Designing a nanobody against a DUF488 domain-containing protein

How does a binder grip a surface where opposite charges sit side by side? This site on a DUF488 domain-containing protein mixes arginines with glutamates and an aspartate, around a small nonpolar patch on its helices. A side chain that suits one neighbor may repel the next, and any polar group buried here must replace its bonds to water.

The target sequence is: MEVELQLYTNRYQRFSPDQGAPVRTTVGKPRFPLPYDLAGFARLLAPTYGMLRMQEGPYRHIYLERLEAAGVDLISEQFAEIADAAGSDRLVLLCFCDLNVPPPENWCHRRMFAAWWEDQTGHEVRELDRRRETPAATLF

The starting nanobody is: QVQLVESGGGLVQPGGRLRLSCAASGFKYIITESQWYRQSPGTERELVAAIYSSGSETDYGDSVKGRFTISRDNAKTTVYLEMNSLKPEDTATYYCSAYTYKGEYWGRGTQVTVSS

All structures and outcomes here are computed predictions, with no experiment to confirm them. Residues are numbered sequentially along each chain, not by an antibody scheme. Every edit is made in the binder, and each design is built on and compared with the running best, initially the starting nanobody.

Design 1. Binder Tyr99, in CDR3, hydrogen-bonds to target Arg60 and rests against Arg111 and Ala115. What happens when p.Tyr99Phe removes its hydroxyl? Result: Predicted affinity is much lower, and the edit is dropped. The model cannot place the binder reliably. Phenylalanine keeps the ring, so the bond to Arg60 is probably what is missed.

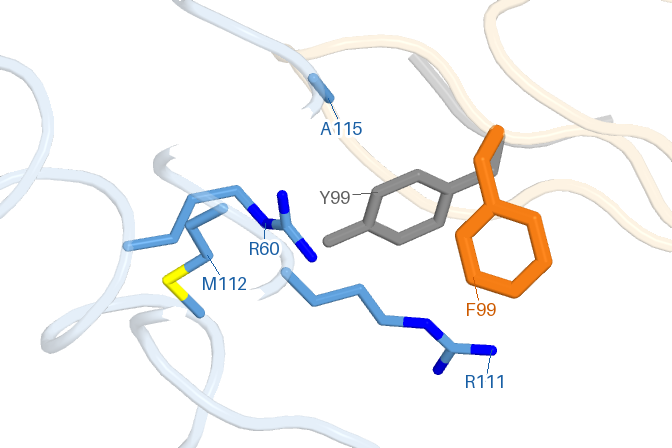
The edit p.Tyr99Phe is shown by target Arg60, Arg111 and Ala115, with the old side chain gray, the new one orange and target residues blue. Here and below, any dashes link polar atoms that lie close in one sampled model; some don't hold up in repeat predictions, and the text doesn't count them.

Design 2. In CDR1, binder Glu33 forms a salt bridge with target Arg111. How does p.Glu33His fare? Result: The design is set aside, with far lower predicted affinity. His33 only grazes Arg111. A mostly neutral imidazole is likely a poor substitute for a carboxylate facing arginine.

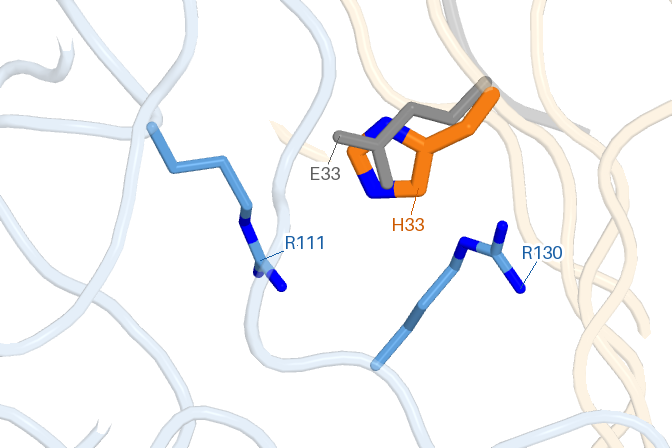
The edit p.Glu33His appears with target Arg111 and Arg130.

Design 3. Binder Tyr52, in CDR2, packs against and hydrogen-bonds to target Arg130, while Gln35 (CDR1) and Lys102 (CDR3) just brush target Arg111 and Arg60, respectively. What follows from p.Gln35Val, p.Tyr52Pro and p.Lys102Phe? Result: Predicted affinity falls sharply, so none is kept. No dependable pose emerges. Proline may distort CDR2, but the three edits cannot be separated.

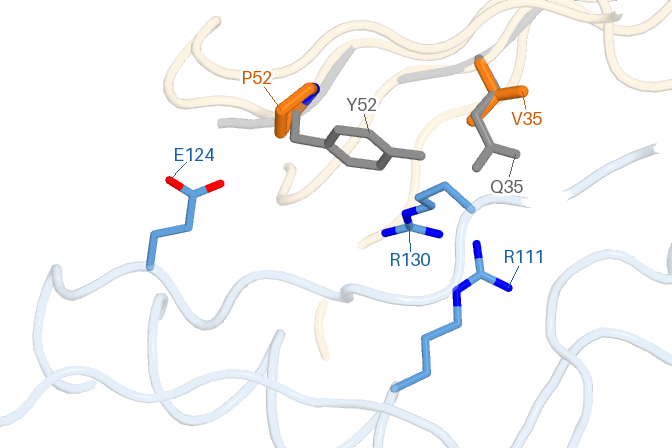
The edits p.Tyr52Pro and p.Gln35Val are overlaid on the earlier pose, near target Arg111, Glu124 and Arg130.

Design 4. Binder Thr32, in CDR1, lies against target Ala115 and Glu118. Binder Tyr101, in CDR3, covers target Leu64, Ala115, Trp116 and Asp119, and its backbone hydrogen-bonds to Arg60. What do p.Thr32Ser and p.Tyr101Arg do? Result: They give much lower predicted affinity and are discarded. The binder's placement becomes uncertain. Losing a methyl group, a ring, or both could weaken the packing around Ala115.

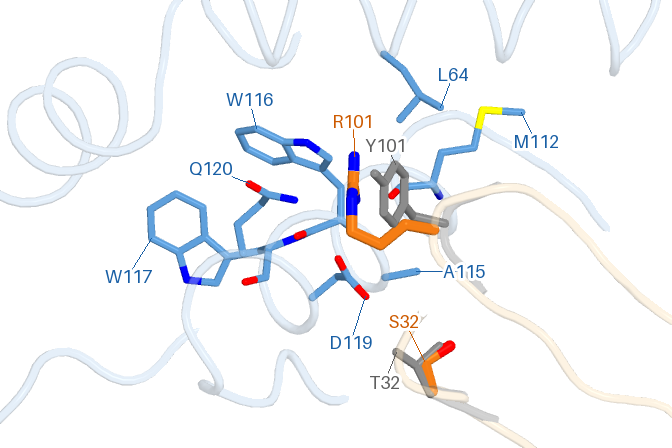
The edits p.Tyr101Arg and p.Thr32Ser are overlaid on the earlier pose, by target Leu64, Ala115, Trp116 and Asp119.

Design 5. Binder Tyr101 touches both the target's nonpolar patch and its acidic Asp119. What does p.Tyr101Arg do alone? Result: Predicted affinity is again far lower, and tyrosine stays. With no reliable pose here either, this edit is enough to account for the previous loss. Arginine could in principle pair with Asp119, but probably covers Leu64 and Trp116 poorly.

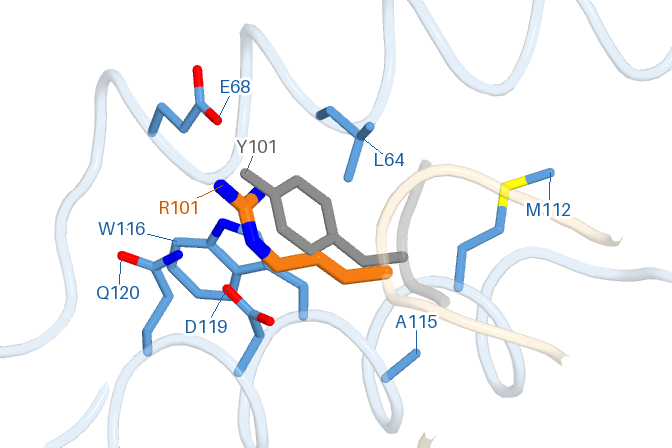
The edit p.Tyr101Arg is overlaid on the earlier pose, among target Leu64, Glu68, Trp116 and Asp119.

Design 6. Binder Ser54 (CDR2) skims target Glu124. In CDR3, binder Gly103 skims target Arg60, and Glu104 skims Asn106 and Arg111. How do these marginal positions respond to p.Ser54Asp, p.Gly103Met and p.Glu104Tyr? Result: A large drop in predicted affinity rules out the set. The model finds no convincing arrangement. Repulsion between Asp54 and target Glu124, or lost flexibility at the glycine, might contribute.

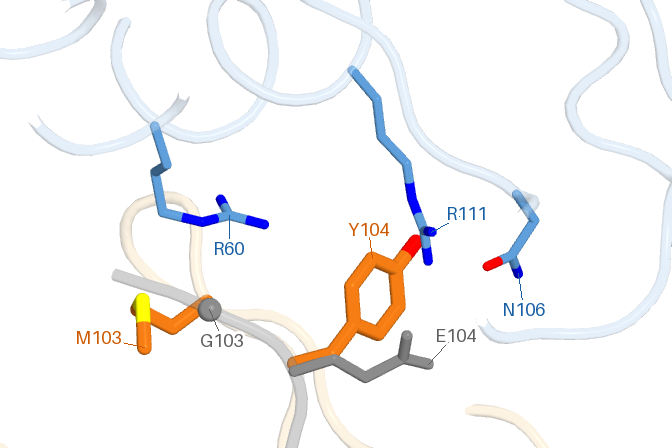
The edits p.Glu104Tyr and p.Gly103Met are overlaid on the earlier pose, beside target Arg60, Asn106 and Arg111.

Design 7. Binder Tyr99 and Tyr101 both contact target Arg60 and Ala115, while Ser54 lightly touches target Glu124. What comes of p.Ser54Tyr, p.Tyr99Trp and p.Tyr101Met? Result: Predicted affinity is much lower, and the running best stands. The pose is unresolved. Replacing both tyrosines plausibly upsets the fit of CDR3, though no single edit can be blamed.

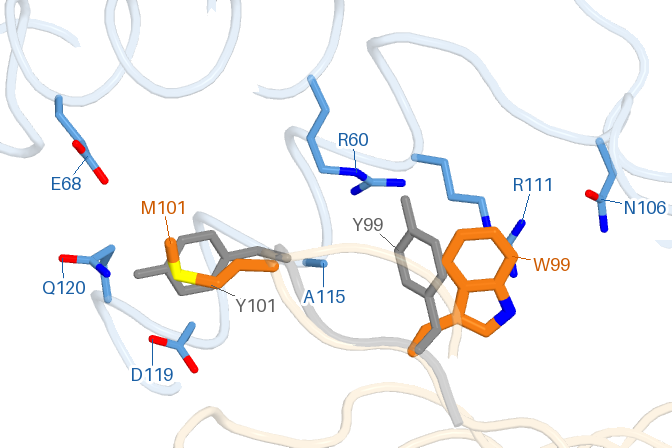
The edits p.Tyr101Met and p.Tyr99Trp are overlaid on the earlier pose, near target Arg60, Arg111, Ala115 and Asp119.

Design 8. Binder Tyr29 and Ile30, in CDR1, join Tyr101 in packing against target Asp119, which also hydrogen-bonds to the Ile30 backbone. What if p.Tyr29Lys, p.Ile30Leu and p.Tyr101Arg bring two positive charges to this region? Result: The combination is rejected, its predicted affinity far lower. No trustworthy pose appears. Arg101 behaves this way alone, so we learn only that the CDR1 edits do not rescue it.

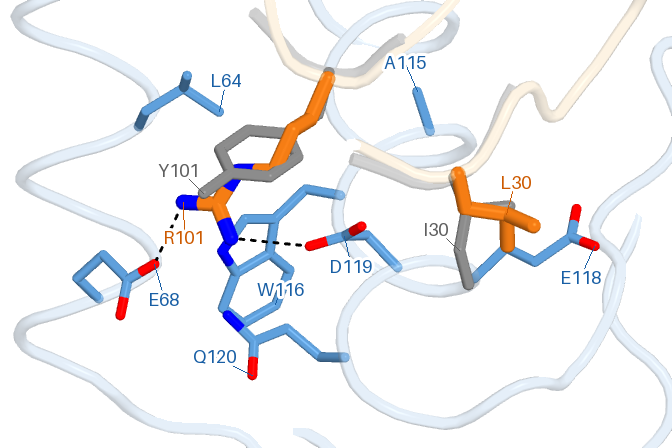
The edits p.Tyr101Arg and p.Ile30Leu are drawn with target Leu64, Trp116, Glu118 and Asp119.

Design 9. Binder Tyr29 leans on target Asp119, Ser53 in CDR2 hydrogen-bonds to target Glu118, and Ser54 hardly reaches target Glu124. What is the effect of p.Tyr29Glu, p.Ser53Arg and p.Ser54Gln? Result: Predicted affinity is higher, and all three enter the running best. Arg53 packs against Glu118 and forms a salt bridge with it, Gln54 settles against Glu124, and Glu29 only brushes Asp119. Binder Asp62 also gains a salt bridge with target Arg131. Longer side chains reaching the target's acids are a plausible cause, but the credit belongs to the set.

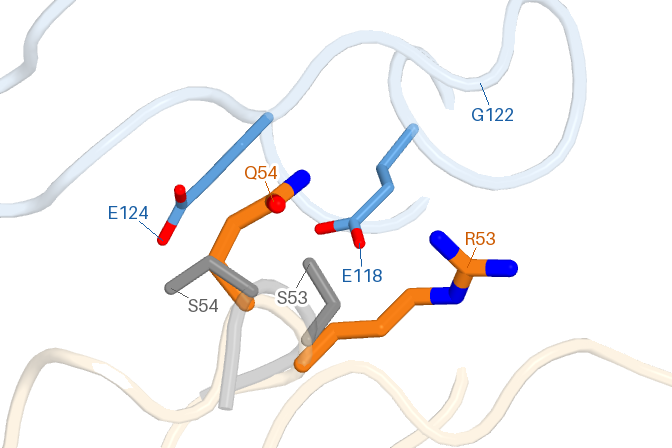
The edits p.Ser54Gln and p.Ser53Arg are shown with target Glu118, Gly122 and Glu124.

Design 10. Binder Glu57, in CDR2, packs and forms a salt bridge with target Arg126, close to the like charge of Glu124. Binder Gly103 grazes target Arg60. How do p.Glu57Asp and p.Gly103Thr fare? Result: Neither is kept, since predicted affinity drops steeply. The binder has no well-defined position. Aspartate may be too short for Arg126, or threonine may strain CDR3.

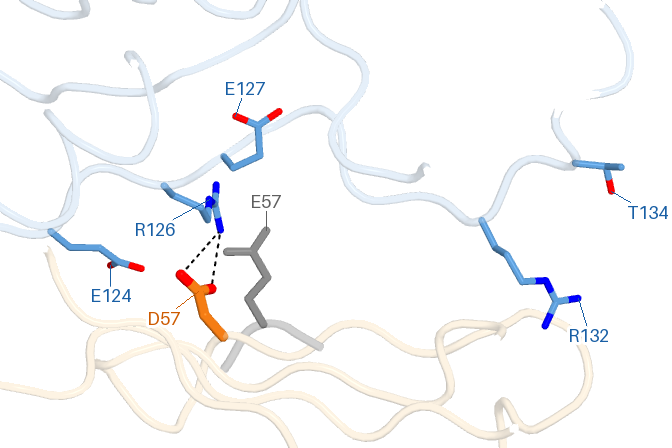
The edit p.Glu57Asp appears among target Glu124, Arg126 and Arg132.

Design 11. Binder Tyr52 and Tyr99 each pack at the interface and hydrogen-bond to a target arginine, Arg130 and Arg60 respectively. What happens with p.Tyr52Leu and p.Tyr99Trp? Result: Much lower predicted affinity leaves the running best unchanged. The model settles on no pose. Tryptophan, like phenylalanine, lacks the hydroxyl at position 99, which may be sufficient explanation, although Leu52 is not tested alone.

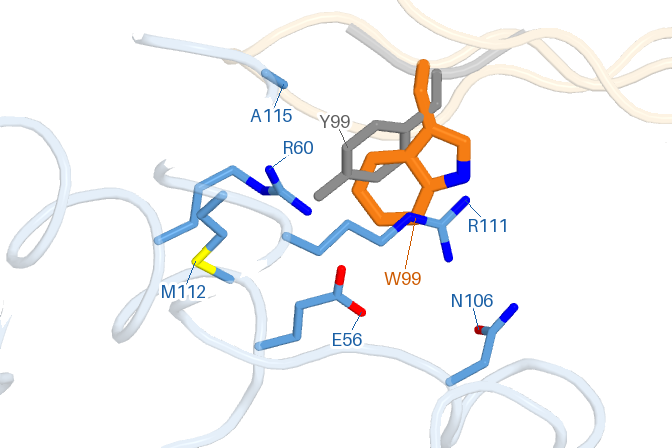
The edit p.Tyr99Trp is drawn near target Arg60, Arg111 and Ala115.

Design 12. The ring of binder Tyr101 lies over target Leu64, Ala115 and Trp116. How does a nonpolar replacement, p.Tyr101Leu, compare? Result: Predicted affinity is far lower, and the edit is abandoned. The docking is too uncertain to read. Hydrophobicity alone seems insufficient, perhaps because branched leucine cannot match a broad, flat ring.

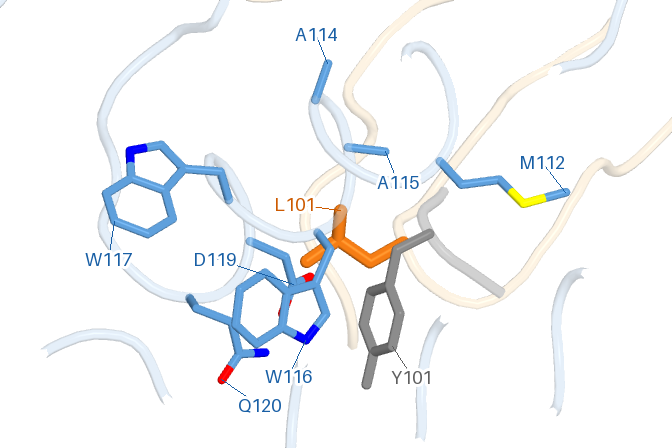
The edit p.Tyr101Leu is overlaid on the earlier pose, by target Ala115, Trp116 and Asp119.

Design 13. Binder Glu29 makes slight contact with target Asp119, while Tyr101 spans the nonpolar patch. What do p.Glu29Tyr and p.Tyr101Phe do together? Result: Predicted affinity is lower, and the pair is not adopted. Phe101 keeps the same packing partners and the backbone bond to target Arg60, and Tyr29 merely skims Asp119. Elsewhere, binder Asp59 loses its packing and hydrogen bond with target Arg131. The ring appears to preserve the pose, but the local contacts do not explain the decline.

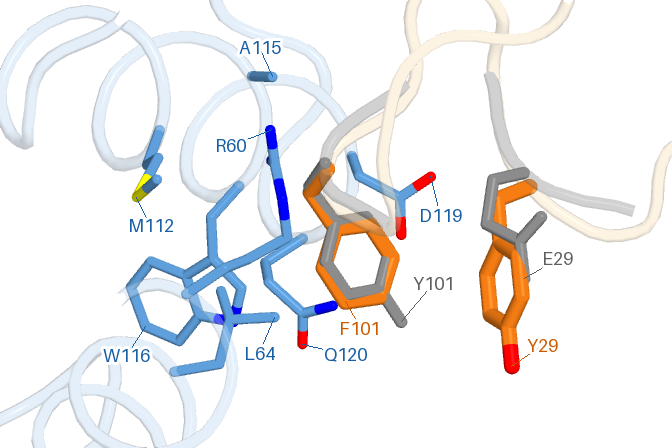
The edits p.Tyr101Phe and p.Glu29Tyr are shown with target Arg60, Leu64, Trp116 and Asp119.

Design 14. Binder Thr32 sits against target Ala115 and Glu118. Binder Ser56 (CDR2) brushes target Thr134, and Thr100 (CDR3) brushes Arg60 and Ala115. Where do p.Thr32Trp, p.Ser56Ala and p.Thr100Ser lead? Result: They lead to much lower predicted affinity and are dropped. The binder docks differently, with Trp32 against target Leu44, Leu74, Glu77, Gln78 and Glu81, hydrogen-bonding to the last. Ala56 has no lasting contact, and Ser100 grazes target Phe41. Tryptophan may be too bulky for the original seat.

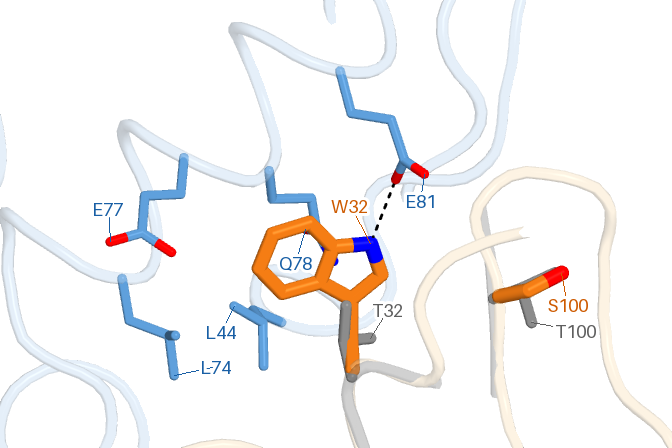
The edits p.Thr32Trp and p.Thr100Ser are shown on superposed binders, with target Leu44, Leu74, Glu77, Gln78 and Glu81.

Design 15. In CDR2, binder Tyr52 and Asp59 both pack against target Arg130. Tyr52 also hydrogen-bonds to it, while Asp59 touches Arg131 and bonds to its backbone. What about p.Tyr52Ala with p.Asp59Tyr? Result: Predicted affinity is far lower, so both are discarded. Ala52 scarcely reaches target Glu124, and Tyr59 lies along Arg130, Arg131 and Arg132 without the hydrogen bond. Removing an acid beside three arginines may cost more than the added packing returns, though the edits are not separated.

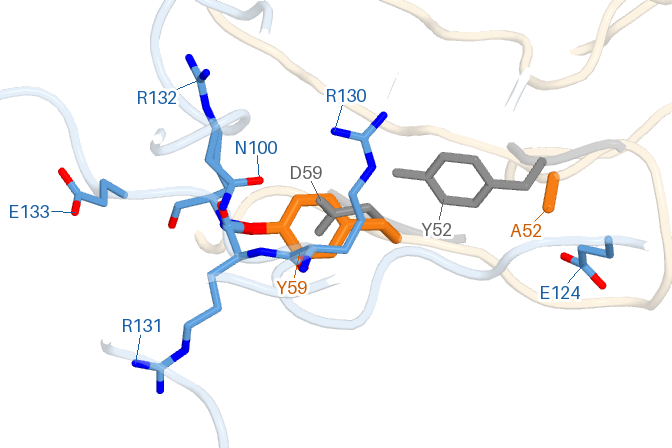
The edits p.Asp59Tyr and p.Tyr52Ala appear near target Glu124, Arg130, Arg131 and Arg132.

Design 16. In the running best, binder Glu104 forms a salt bridge with target Arg111, and Glu29 grazes target Asp119. What follows from p.Glu29Tyr and p.Glu104Asn? Result: Predicted affinity is higher, and this becomes the running best. Tyr29 still only grazes Asp119, Asn104 has no consistent target contact, and binder Lys65 loses its packing against target Glu133. These contacts do not explain the gain. Removing a negative charge near Asp119 might help, but neither edit is tested alone.

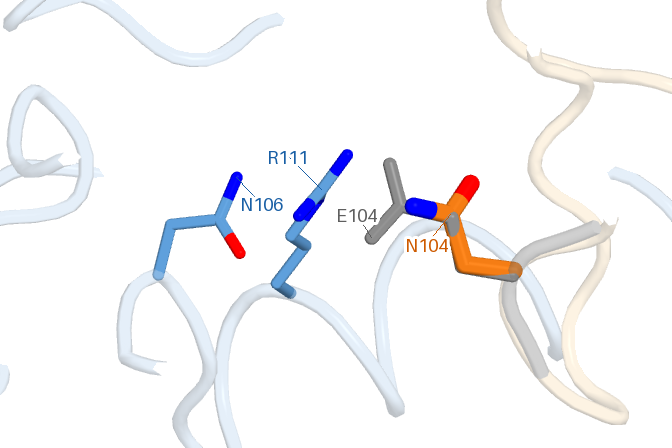
The edit p.Glu104Asn is drawn with target Asn106 and Arg111.

Design 17. Binder Tyr99 and Tyr101 still bond to target Arg60 and pack around Ala115. What is the outcome of p.Tyr99Met and p.Tyr101Thr? Result: Predicted affinity is much lower, and both tyrosines remain. The model offers no credible pose. Losing both rings probably removes too much packing surface.

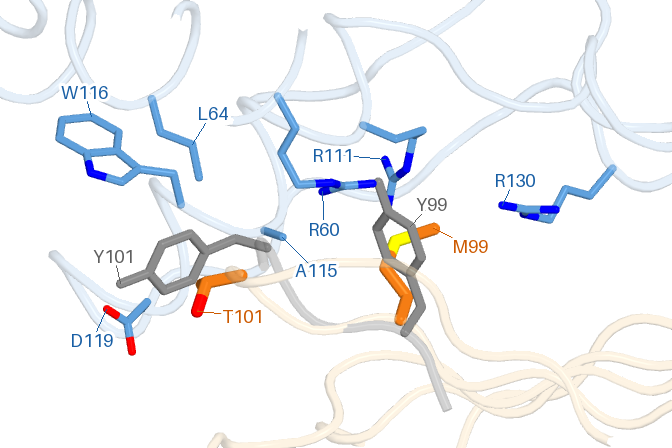
The edits p.Tyr101Thr and p.Tyr99Met are shown among target Arg60, Leu64, Arg111 and Trp116.

Design 18. Binder Tyr52 now packs against target Arg130 without a hydrogen bond. What does p.Tyr52Ser do? Result: The edit is kept, with higher predicted affinity. Ser52 only brushes target Glu124, but binder Ser56 gains a hydrogen bond to Glu124 and Asp59 gains packing against Arg130. A small polar residue may let its neighbors approach more closely. The earlier proline, leucine and alanine all came with other edits and on other backgrounds, so they do not show that tyrosine is needed.

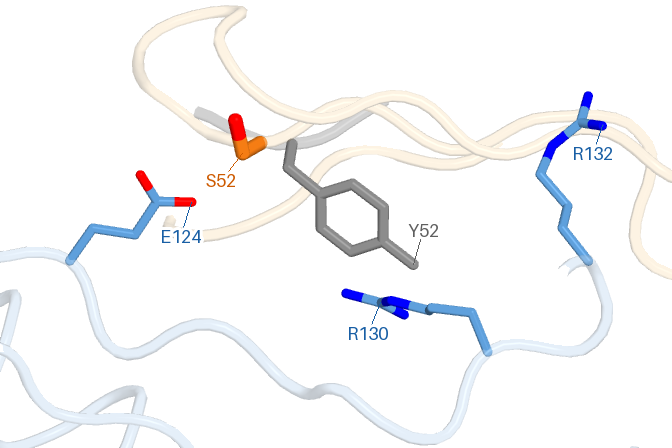
The edit p.Tyr52Ser appears with target Glu124, Arg130 and Arg132.

Design 18 is the overall best, with a confidently modelled interface and much higher predicted affinity than the start. It carries p.Tyr52Ser, p.Ser53Arg, p.Ser54Gln and p.Glu104Asn, with position 29 back at tyrosine.

Its sequence is: QVQLVESGGGLVQPGGRLRLSCAASGFKYIITESQWYRQSPGTERELVAAISRQGSETDYGDSVKGRFTISRDNAKTTVYLEMNSLKPEDTATYYCSAYTYKGNYWGRGTQVTVSS

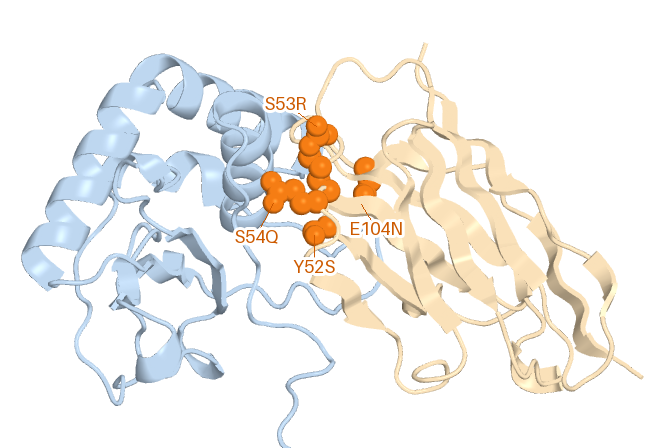
The whole final complex is shown with the target pale blue, the binder pale orange and side chains that differ from the start as orange spheres.

What does this target want from a binder? The predictions favor two tyrosines in CDR3: Tyr99, with its hydroxyl available to target Arg60, and Tyr101, with its ring over target Leu64, Ala115 and Trp116. In CDR1 they favor Glu33, which ends up paired with target Arg111 and Arg130, and the compact Thr32 against Ala115 and Glu118. Binder Ile30 holds target Asp119 through its backbone, while framework Tyr37, Glu44 and Trp106 meet target Pro102 and Pro103.

In CDR2, the predictions favor a small serine at 52, with Ser56 bonding to target Glu124 and the acids Glu57 and Asp59 facing the target's arginine-rich loop. Arg53, against target Glu118, arrives with Gln54, and their separate worth is unknown. The predictions disfavor losing the hydroxyl at 99, the ring at 101 or the charge at 33, and, less certainly, adding bulk at 32 or replacing Gly103, Glu57 or Asp59. They do not reward every contact, since the favored design gives up a salt bridge at 104 and a tyrosine's packing at 52.